Biochemist: What surface does this minibinder cover on its target, a GST N-terminal domain-containing protein from Streptomyces?

The target sequence is MPETTARSSLPCTPRIPCSADTPTPLVRGRIGVDRAGGFYPAPHRYELFLTEGCPESRALLSAVALLGLKGSVYVTTVPERPADAPEAHAALLSAYEATVHPFTGAPAVPALVDRWSGRLVSNHTADILDDLTGPLSEQVS

The 67-residue starting binder is MSRKEMEKIAETLLTIRDVLGLSKRQLIRIFRRYLKKRGEYTEEEIERAIEEFEELLDEYLEERKKN

The two are predicted to dock like this:
Amino acid sequence: MPETTARSSLPCTPRIPCSADTPTPLVRGRIGVDRAGGFYPAPHRYELFLTEGCPESRALLSAVALLGLKGSVYVTTVPERPADAPEAHAALLSAYEATVHPFTGAPAVPALVDRWSGRLVSNHTADILDDLTGPLSEQVS
Amino acid sequence: MSRKEMEKIAETLLTIRDVLGLSKRQLIRIFRRYLKKRGEYTEEEIERAIEEFEELLDEYLEERKKN
């Protein structure tokens, strides 16, 4: 019996990592490039994946609330255990697999995903905030 | 905008700044966007609020340096 745990249950499913805690490949796509860039702003196009217990996720959620973006950007909070929300986890993993070649490891959050193409736009939190503040805020109203 | 509203927004933005490493310029840009989305302010009122907001941020940041 392993001596390393005092709990009666062990986590068997990998947890969704916060990008600050893992060397996940960095994707630096930006919103607002022309059609040649592929990610122009539109309401209900982008989905922001976050998780509880991640300071960067909480900061982005606060920014979304302050900027009034909950009605135009989808926000999905993925539980620590992917089994508690398997469809959200699968969507996030799919976006990484569609964008990073090869992708190995666990998909990290925060992550901004383009629902139209299924590709990951960015997992760089500062860039995500810039895009929320700028082009994604201009599309509201 | 009342001073109390501005203080609440500054506290929120400074919490975000502490996590994400934002510059003061980025905080002011977010505040300007917030004012524009409310649609209640002329351009002159926005610029005056920005000046007051920057001063408030400077005060808060100086207080944090003392600790």

Structural biologist: A mostly helical, largely nonpolar patch, with target P55 to L67 on one side and T125 to E138 on the other. Every structure and binding outcome here comes from computation, not experiment. Each mutant carries swaps in the binder and is compared with the parent sequence, the best design so far.

Biochemist: Binder L20 touches target E56, A59 and T125, L13 meets target L66, and R29 pairs with target D130. Is L13V+L20Y+R29V a downgrade?

Structural biologist: Yes, a large predicted downgrade, with no reliable docked arrangement. Altered packing and removal of the charge could both contribute.

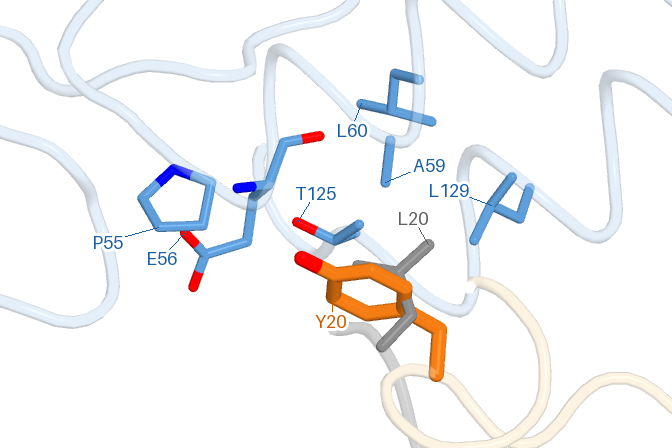
Binder L20Y near target E56, A59 and T125, with the old side chain gray, the new one orange and target residues blue. Dashes in these pictures mark polar contacts in a single prediction; the text follows the consensus of the predictions, so the two can differ.

Biochemist: Rank K8R+I16M+R29K against the parent sequence. Binder K8 has no steady contact, I16 rests on target A59, S62 and A63, and R29 has that salt bridge.

Structural biologist: The mutant is predicted to bind far more strongly and becomes the parent sequence. M16 spans target A59, A63 and L129, K29 keeps the bridge and adds target T133, and R8 stays free. Flexible methionine may help by linking both sides of the patch, though its effect isn't isolated.

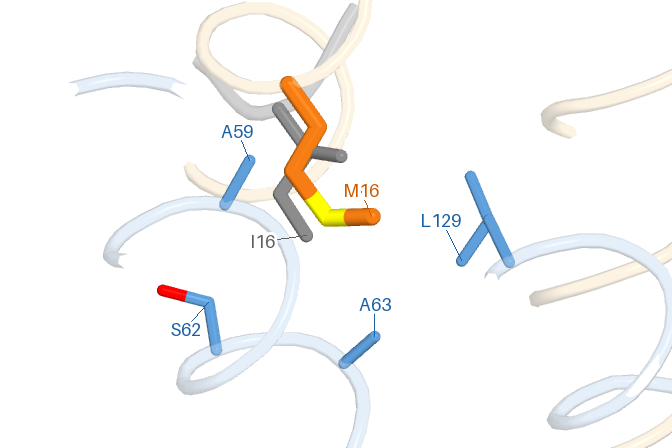
Binder I16M among target A59, S62, A63 and L129.

Biochemist: Binder M16 and loop residue L22 both touch target L129. Is binding better after M16L+L22Y, or not?

Structural biologist: Not better; it's predicted to be far worse, and the binder's placement is uncertain. Leucine may lack methionine's reach, or tyrosine may crowd the loop.

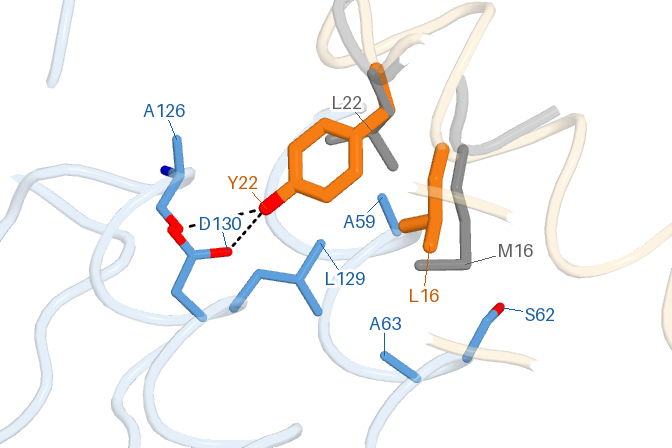
Binder M16L+L22Y near target A59, A63, A126 and L129.

Biochemist: Binder L13 covers target L66, while M16 and I30 share target L129. Does L13Q+M16K+I30T give better affinity?

Structural biologist: No, much poorer predicted affinity, with no convincing complex. Polar or charged replacements probably suit those leucines badly, since they must shed water without finding bonding partners.

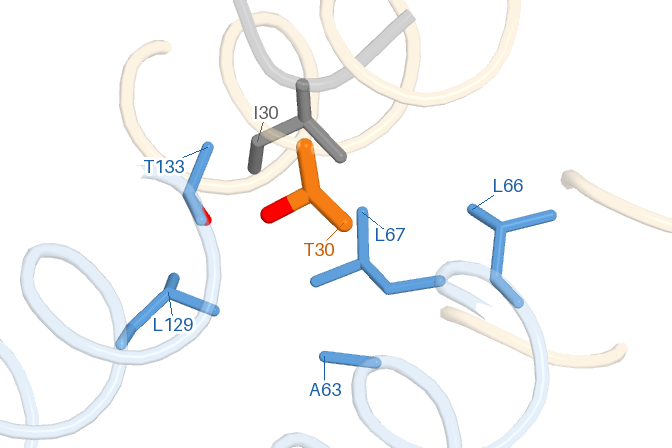
Binder I30T near target L66, L129 and T133.

Biochemist: Binder L13 meets target L66, I30 meets target L129 and T133, and K37 meets target L67 and S137. If I introduce L13W+I30F+K37E, does binding go down?

Structural biologist: Yes, predicted binding drops sharply, and no clear docking emerges. The aromatic rings may be too bulky, although the charge reversal could also matter.

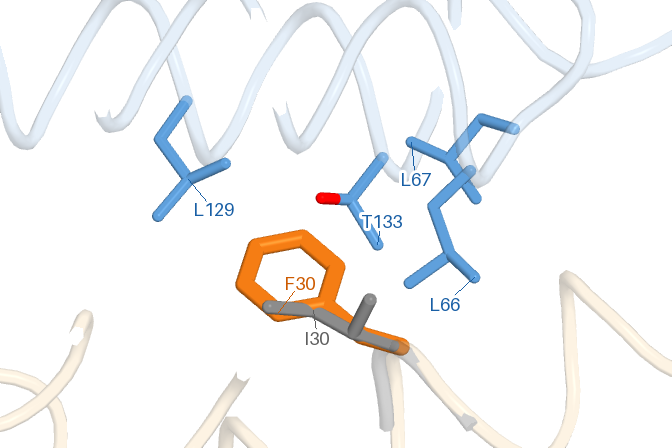
Binder I30F, laid onto the earlier design's pose, near target L66, L67 and L129.

Biochemist: Should T12N+L20R+I30S count as a downgrade? Binder T12 grazes target S62, L20 sits against target E56, A59 and T125, and I30 against target L129 and T133.

Structural biologist: Yes, a severe one in the prediction, leaving no trustworthy contacts. Giving up two hydrophobic interface residues is a plausible cause.

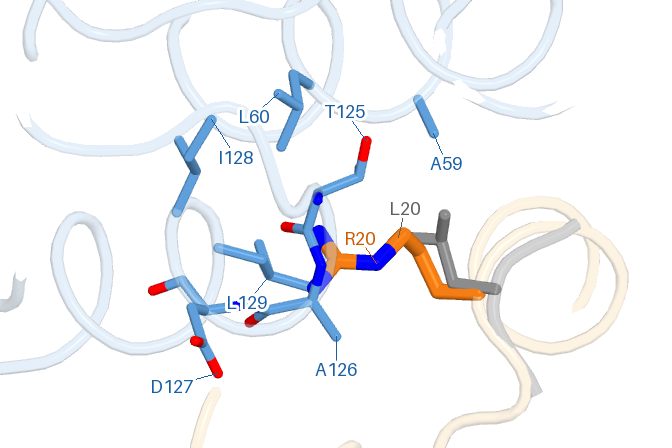
Binder L20R, overlaid on the earlier design's pose, near target A59, T125 and L129.

Biochemist: Binder Y34 leans on target L66, and binder E59, in helix 3, has no steady partner. Which binds more strongly, Y34A+E59I or the parent sequence?

Structural biologist: The mutant appears stronger in the prediction and is carried forward. A34 only brushes target L66 and L67, and I59 makes no lasting contact. Binder T12 gains target L66 and M16 gains target S62, while K37 loses its contact with target L67 and its hydrogen bond to target S137. Removing the ring may let helix 1 settle closer, but either swap could be responsible.

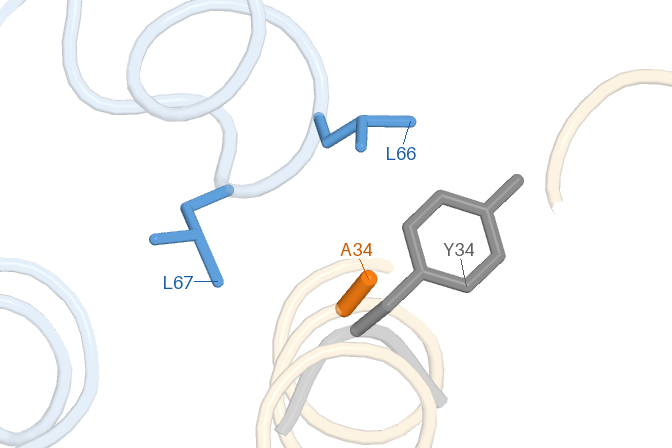
Binder Y34A beside target L66 and L67.

Biochemist: Binder V19 touches target P55 and E56, L20 also reaches E56, and binder K66 is free. Is binding better after V19A+L20I+K66R?

Structural biologist: Not better; it's predicted to be about unchanged, so the parent sequence stays. A19 keeps target P55, I20 touches target A59, T125 and A126, and R66 remains free. This end seems to tolerate modest aliphatic changes.

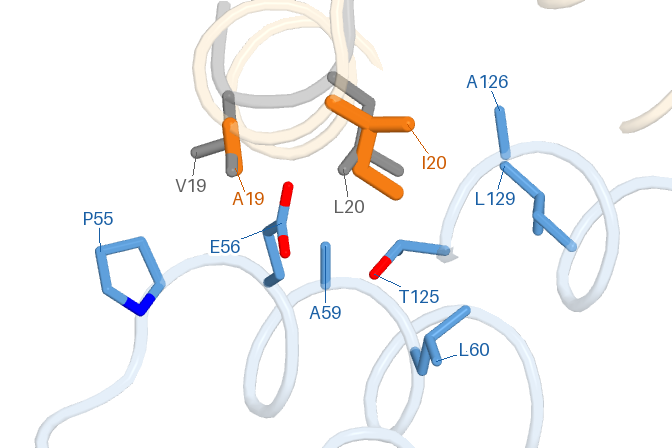
Binder V19A+L20I near target P55, A59, T125 and A126.

Biochemist: Binder L13 contacts target L66, V19 contacts target P55 and E56, and K29 now contacts just target T133. Does L13Y+V19I+K29F improve affinity?

Structural biologist: No, computed affinity is far poorer. With no dependable structure, crowding by the larger side chains is only a guess.

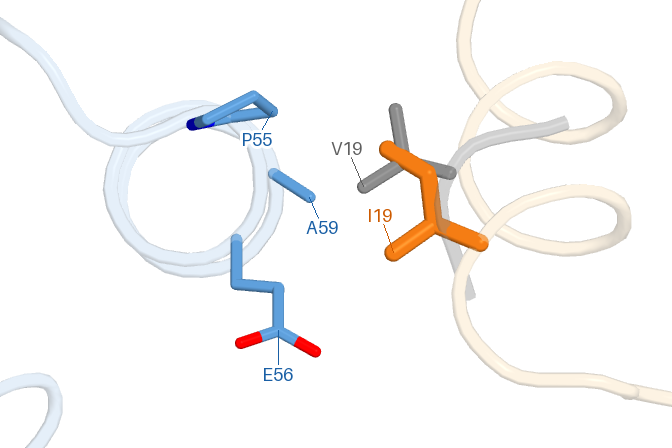
Binder V19I beside target P55, E56 and A59.

Biochemist: Binder L20 reaches target T125, L22 covers target L129, and R33 lies along target L67, T133 and S137 while pairing with E138. Does binding fall with L20I+L22K+R33Y?

Structural biologist: Yes, it's predicted to fall steeply, even though K22 forms a salt bridge with target D130. Y33 loses target L67 and trades the E138 bridge for a hydrogen bond, while I20 adds target A126 and L129. Since L20I is tolerated in another mutant, I suspect the charge beside target L129 or the new ring.

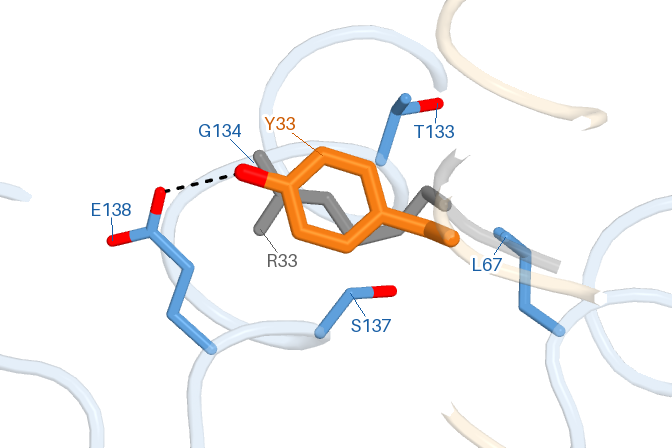
Binder R33Y near target T133, S137 and E138.

Biochemist: Is L13E+V19N+K29F a downgrade? The old residues rest on target L66, on P55 and E56, and on T133, respectively.

Structural biologist: Yes, a large modelled downgrade. E13 and F29 keep those partners, and N19 hydrogen-bonds to the target's P55 backbone. However, binder M16 and I30 both lose target L129, and R33 loses target L67. The new hydrogen bond probably can't repay that lost packing or the cost of a carboxylate against leucine.

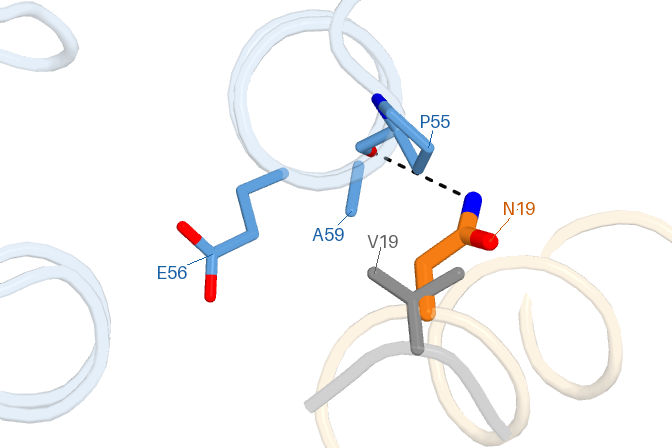
Binder V19N beside target P55, E56 and A59.

Biochemist: How does L13I+R33K rank? Binder L13 sits on target L66, and R33 spans target L67, T133, S137 and E138.

Structural biologist: The parent sequence is predicted to bind far more strongly. I13 keeps target L66, while K33 keeps the E138 bridge and bonds to the target's T133 backbone, but leaves L67 and S137. Other hydrogen bonds appear too, so the contacts don't explain a loss this large.

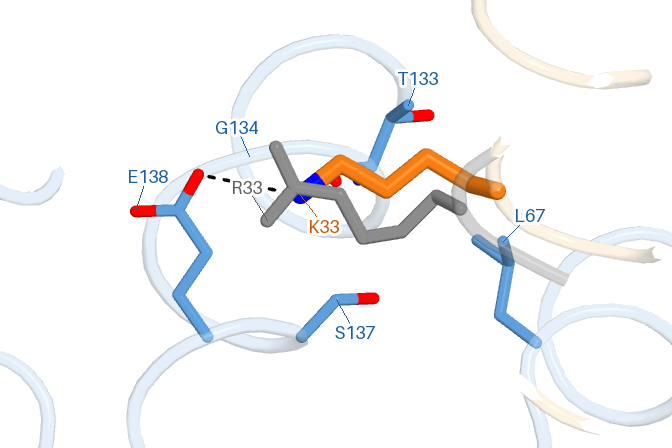
Binder R33K near target L67, T133 and E138.

Biochemist: Binder L13 touches target L66, A34 skims target L66 and L67, and L20 touches target E56, A59 and T125. Is binding better after L13Y+L20M+A34D, or not?

Structural biologist: It's predicted to be much worse, with no settled binding mode. Aspartate near the target's leucines could be costly, as could tyrosine's bulk.

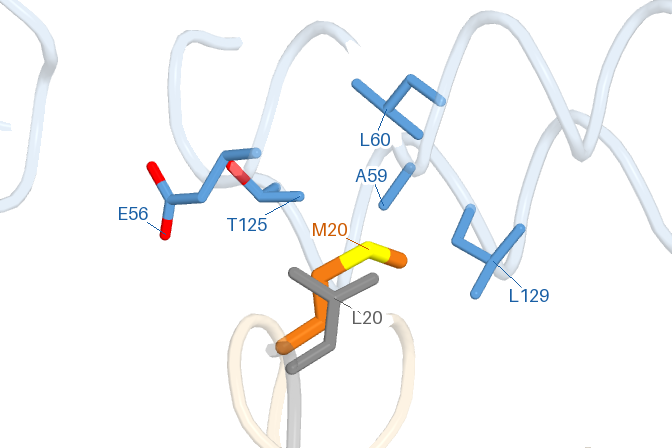
Binder L20M near target E56, A59 and T125.

Biochemist: Binder T12 meets target L66, M16 spans target A59, S62, A63 and L129, and K29 meets target T133. Does T12L+M16Y+K29L give better affinity?

Structural biologist: No, expected affinity is far poorer, and the binder can't be placed reliably. A rigid ring may not fit where methionine bends, though the other swaps cloud that reading.

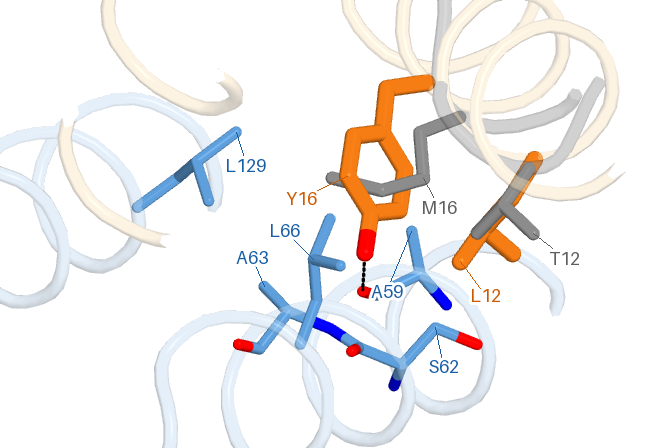
Binder T12L+M16Y near target S62, A63, L66 and L129.

Biochemist: Binder R33 pairs with target E138, K37 touches target S137, and L61 has no steady contact. If I introduce R33Q+K37N+L61I, does binding go down?

Structural biologist: No, predicted binding goes up, and this becomes the parent sequence. Q33 gives up the salt bridge but still lies along target L67, T133 and S137. N37 hydrogen-bonds to target S137 and the L67 backbone, and I61 stays free. Neutral amides may suit this partly polar rim, though no swap can take sole credit.

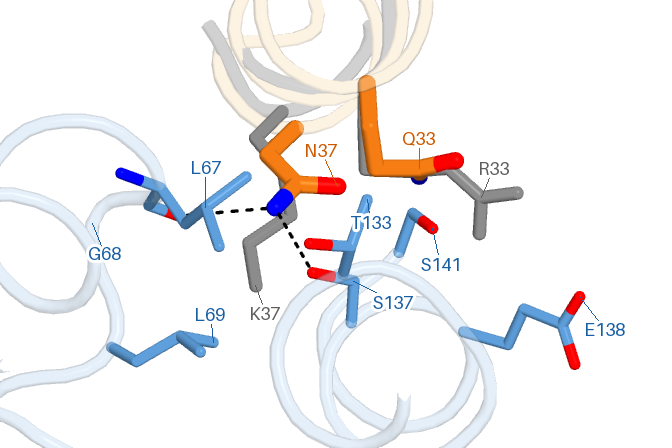
Binder R33Q+K37N near target L67, T133, S137 and E138.

Biochemist: Binder I28, E47 and E55 make no lasting target contact. Is I28L+E47D+E55P a downgrade?

Structural biologist: No, essentially a lateral move in the prediction, and it isn't kept. The replacements don't engage the target either, which may explain why even a helix-disrupting proline makes little difference.

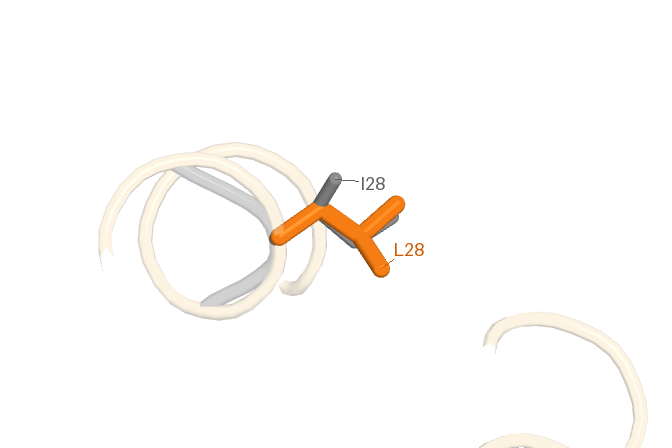
Binder I28L, with no target residue close enough to draw.

Biochemist: Rank L20F+I30F against the parent sequence. Binder L20 contacts target E56, A59 and T125, and I30 contacts target L129.

Structural biologist: The parent sequence has the stronger predicted binding. F20 leaves target E56 but adds L60 and L129, and F30 adds target A63, L66 and L67. Meanwhile binder L13 loses target L66, and M16 loses target S62. The rings may gain their contacts by propping helix 1 away.

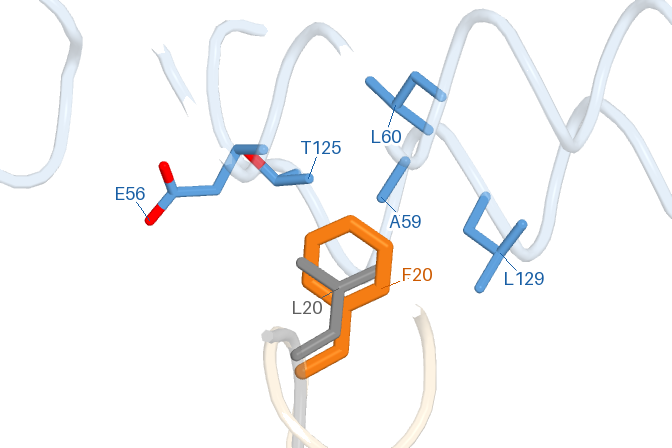
Binder L20F near target A59, L60, T125 and L129.

Biochemist: Binder M16 and L20 share target A59, and M16 and I30 share target L129. Is binding better after M16D+L20F+I30N?

Structural biologist: No, it's computed to be far worse. D16 retains only target A59, F20 keeps leucine's partners, and N30 hydrogen-bonds to target T133. Both polar replacements leave target L129, which likely contributes to the loss.

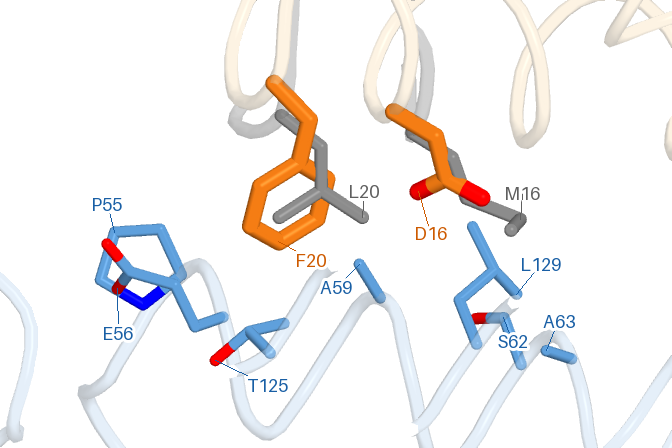
Binder M16D+L20F near target E56, A59, T125 and L129.

Biochemist: Binder K29 touches target T133, I30 covers target L129, and A34 skims target L66 and L67. Does K29G+I30D+A34V improve affinity?

Structural biologist: No, predicted affinity is much poorer. V34 rests on target L66, but G29 has no steady contact, D30 only grazes target L129 and T133, and M16 loses target S62. Aspartate probably mismatches this greasy spot, and glycine may loosen helix 2.

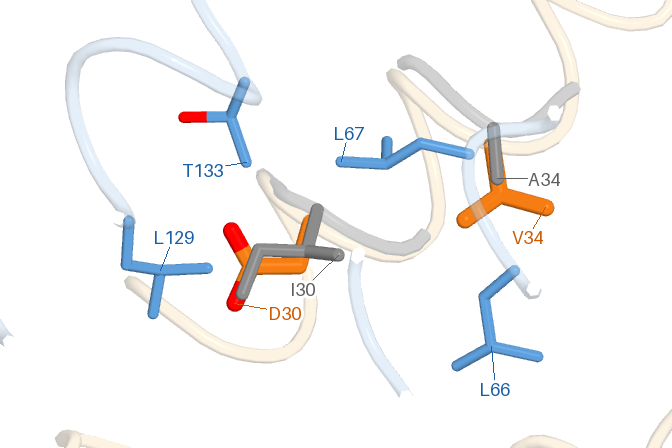
Binder I30D+A34V near target L66, L67, L129 and T133.

Biochemist: Which design comes out best overall?

Structural biologist: The one combining K8R+I16M+R29K, Y34A+E59I and R33Q+K37N+L61I. It is predicted to bind far better than the start, with a confidently modelled interface.

Its sequence is MSRKEMERIAETLLTMRDVLGLSKRQLIKIFRQALKNRGEYTEEEIERAIEEFEELLDIYIEERKKN

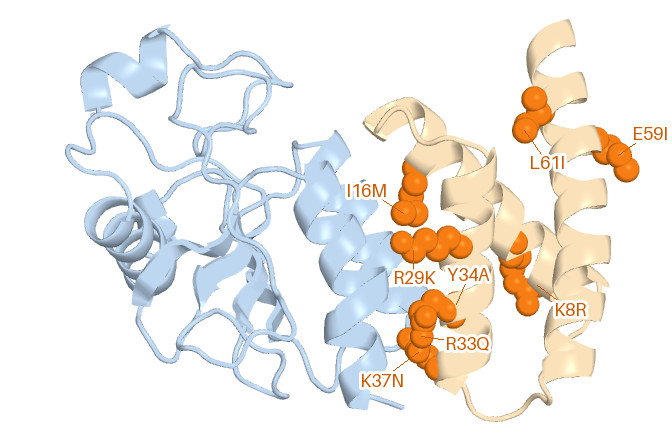
The whole final complex, with the target pale blue, the binder pale orange and side chains that differ from the start as orange spheres.

Biochemist: So what does this target want from a binder?

Structural biologist: The predictions favor a nonpolar center built from medium-sized side chains. Binder M16 reaches from target A59, S62 and A63 across to L129, which binder L22 and I30 also cover. Binder I9, T12 and L13 gather on target L66. Binder V19 and L20 cover the end around target P55 and T125, where alanine and isoleucine are tolerated together.

At the rim, they favor binder K29 against target T133, a small A34, and the amides Q33 and N37 along target L67 and S137. They disfavor charged or polar replacements at binder positions 13, 16, 22 and 30, and aromatic rings there or at position 20. Because the swaps come in groups, these preferences are inferences, but extra hydrogen bonds or salt bridges alone don't ensure better predicted binding.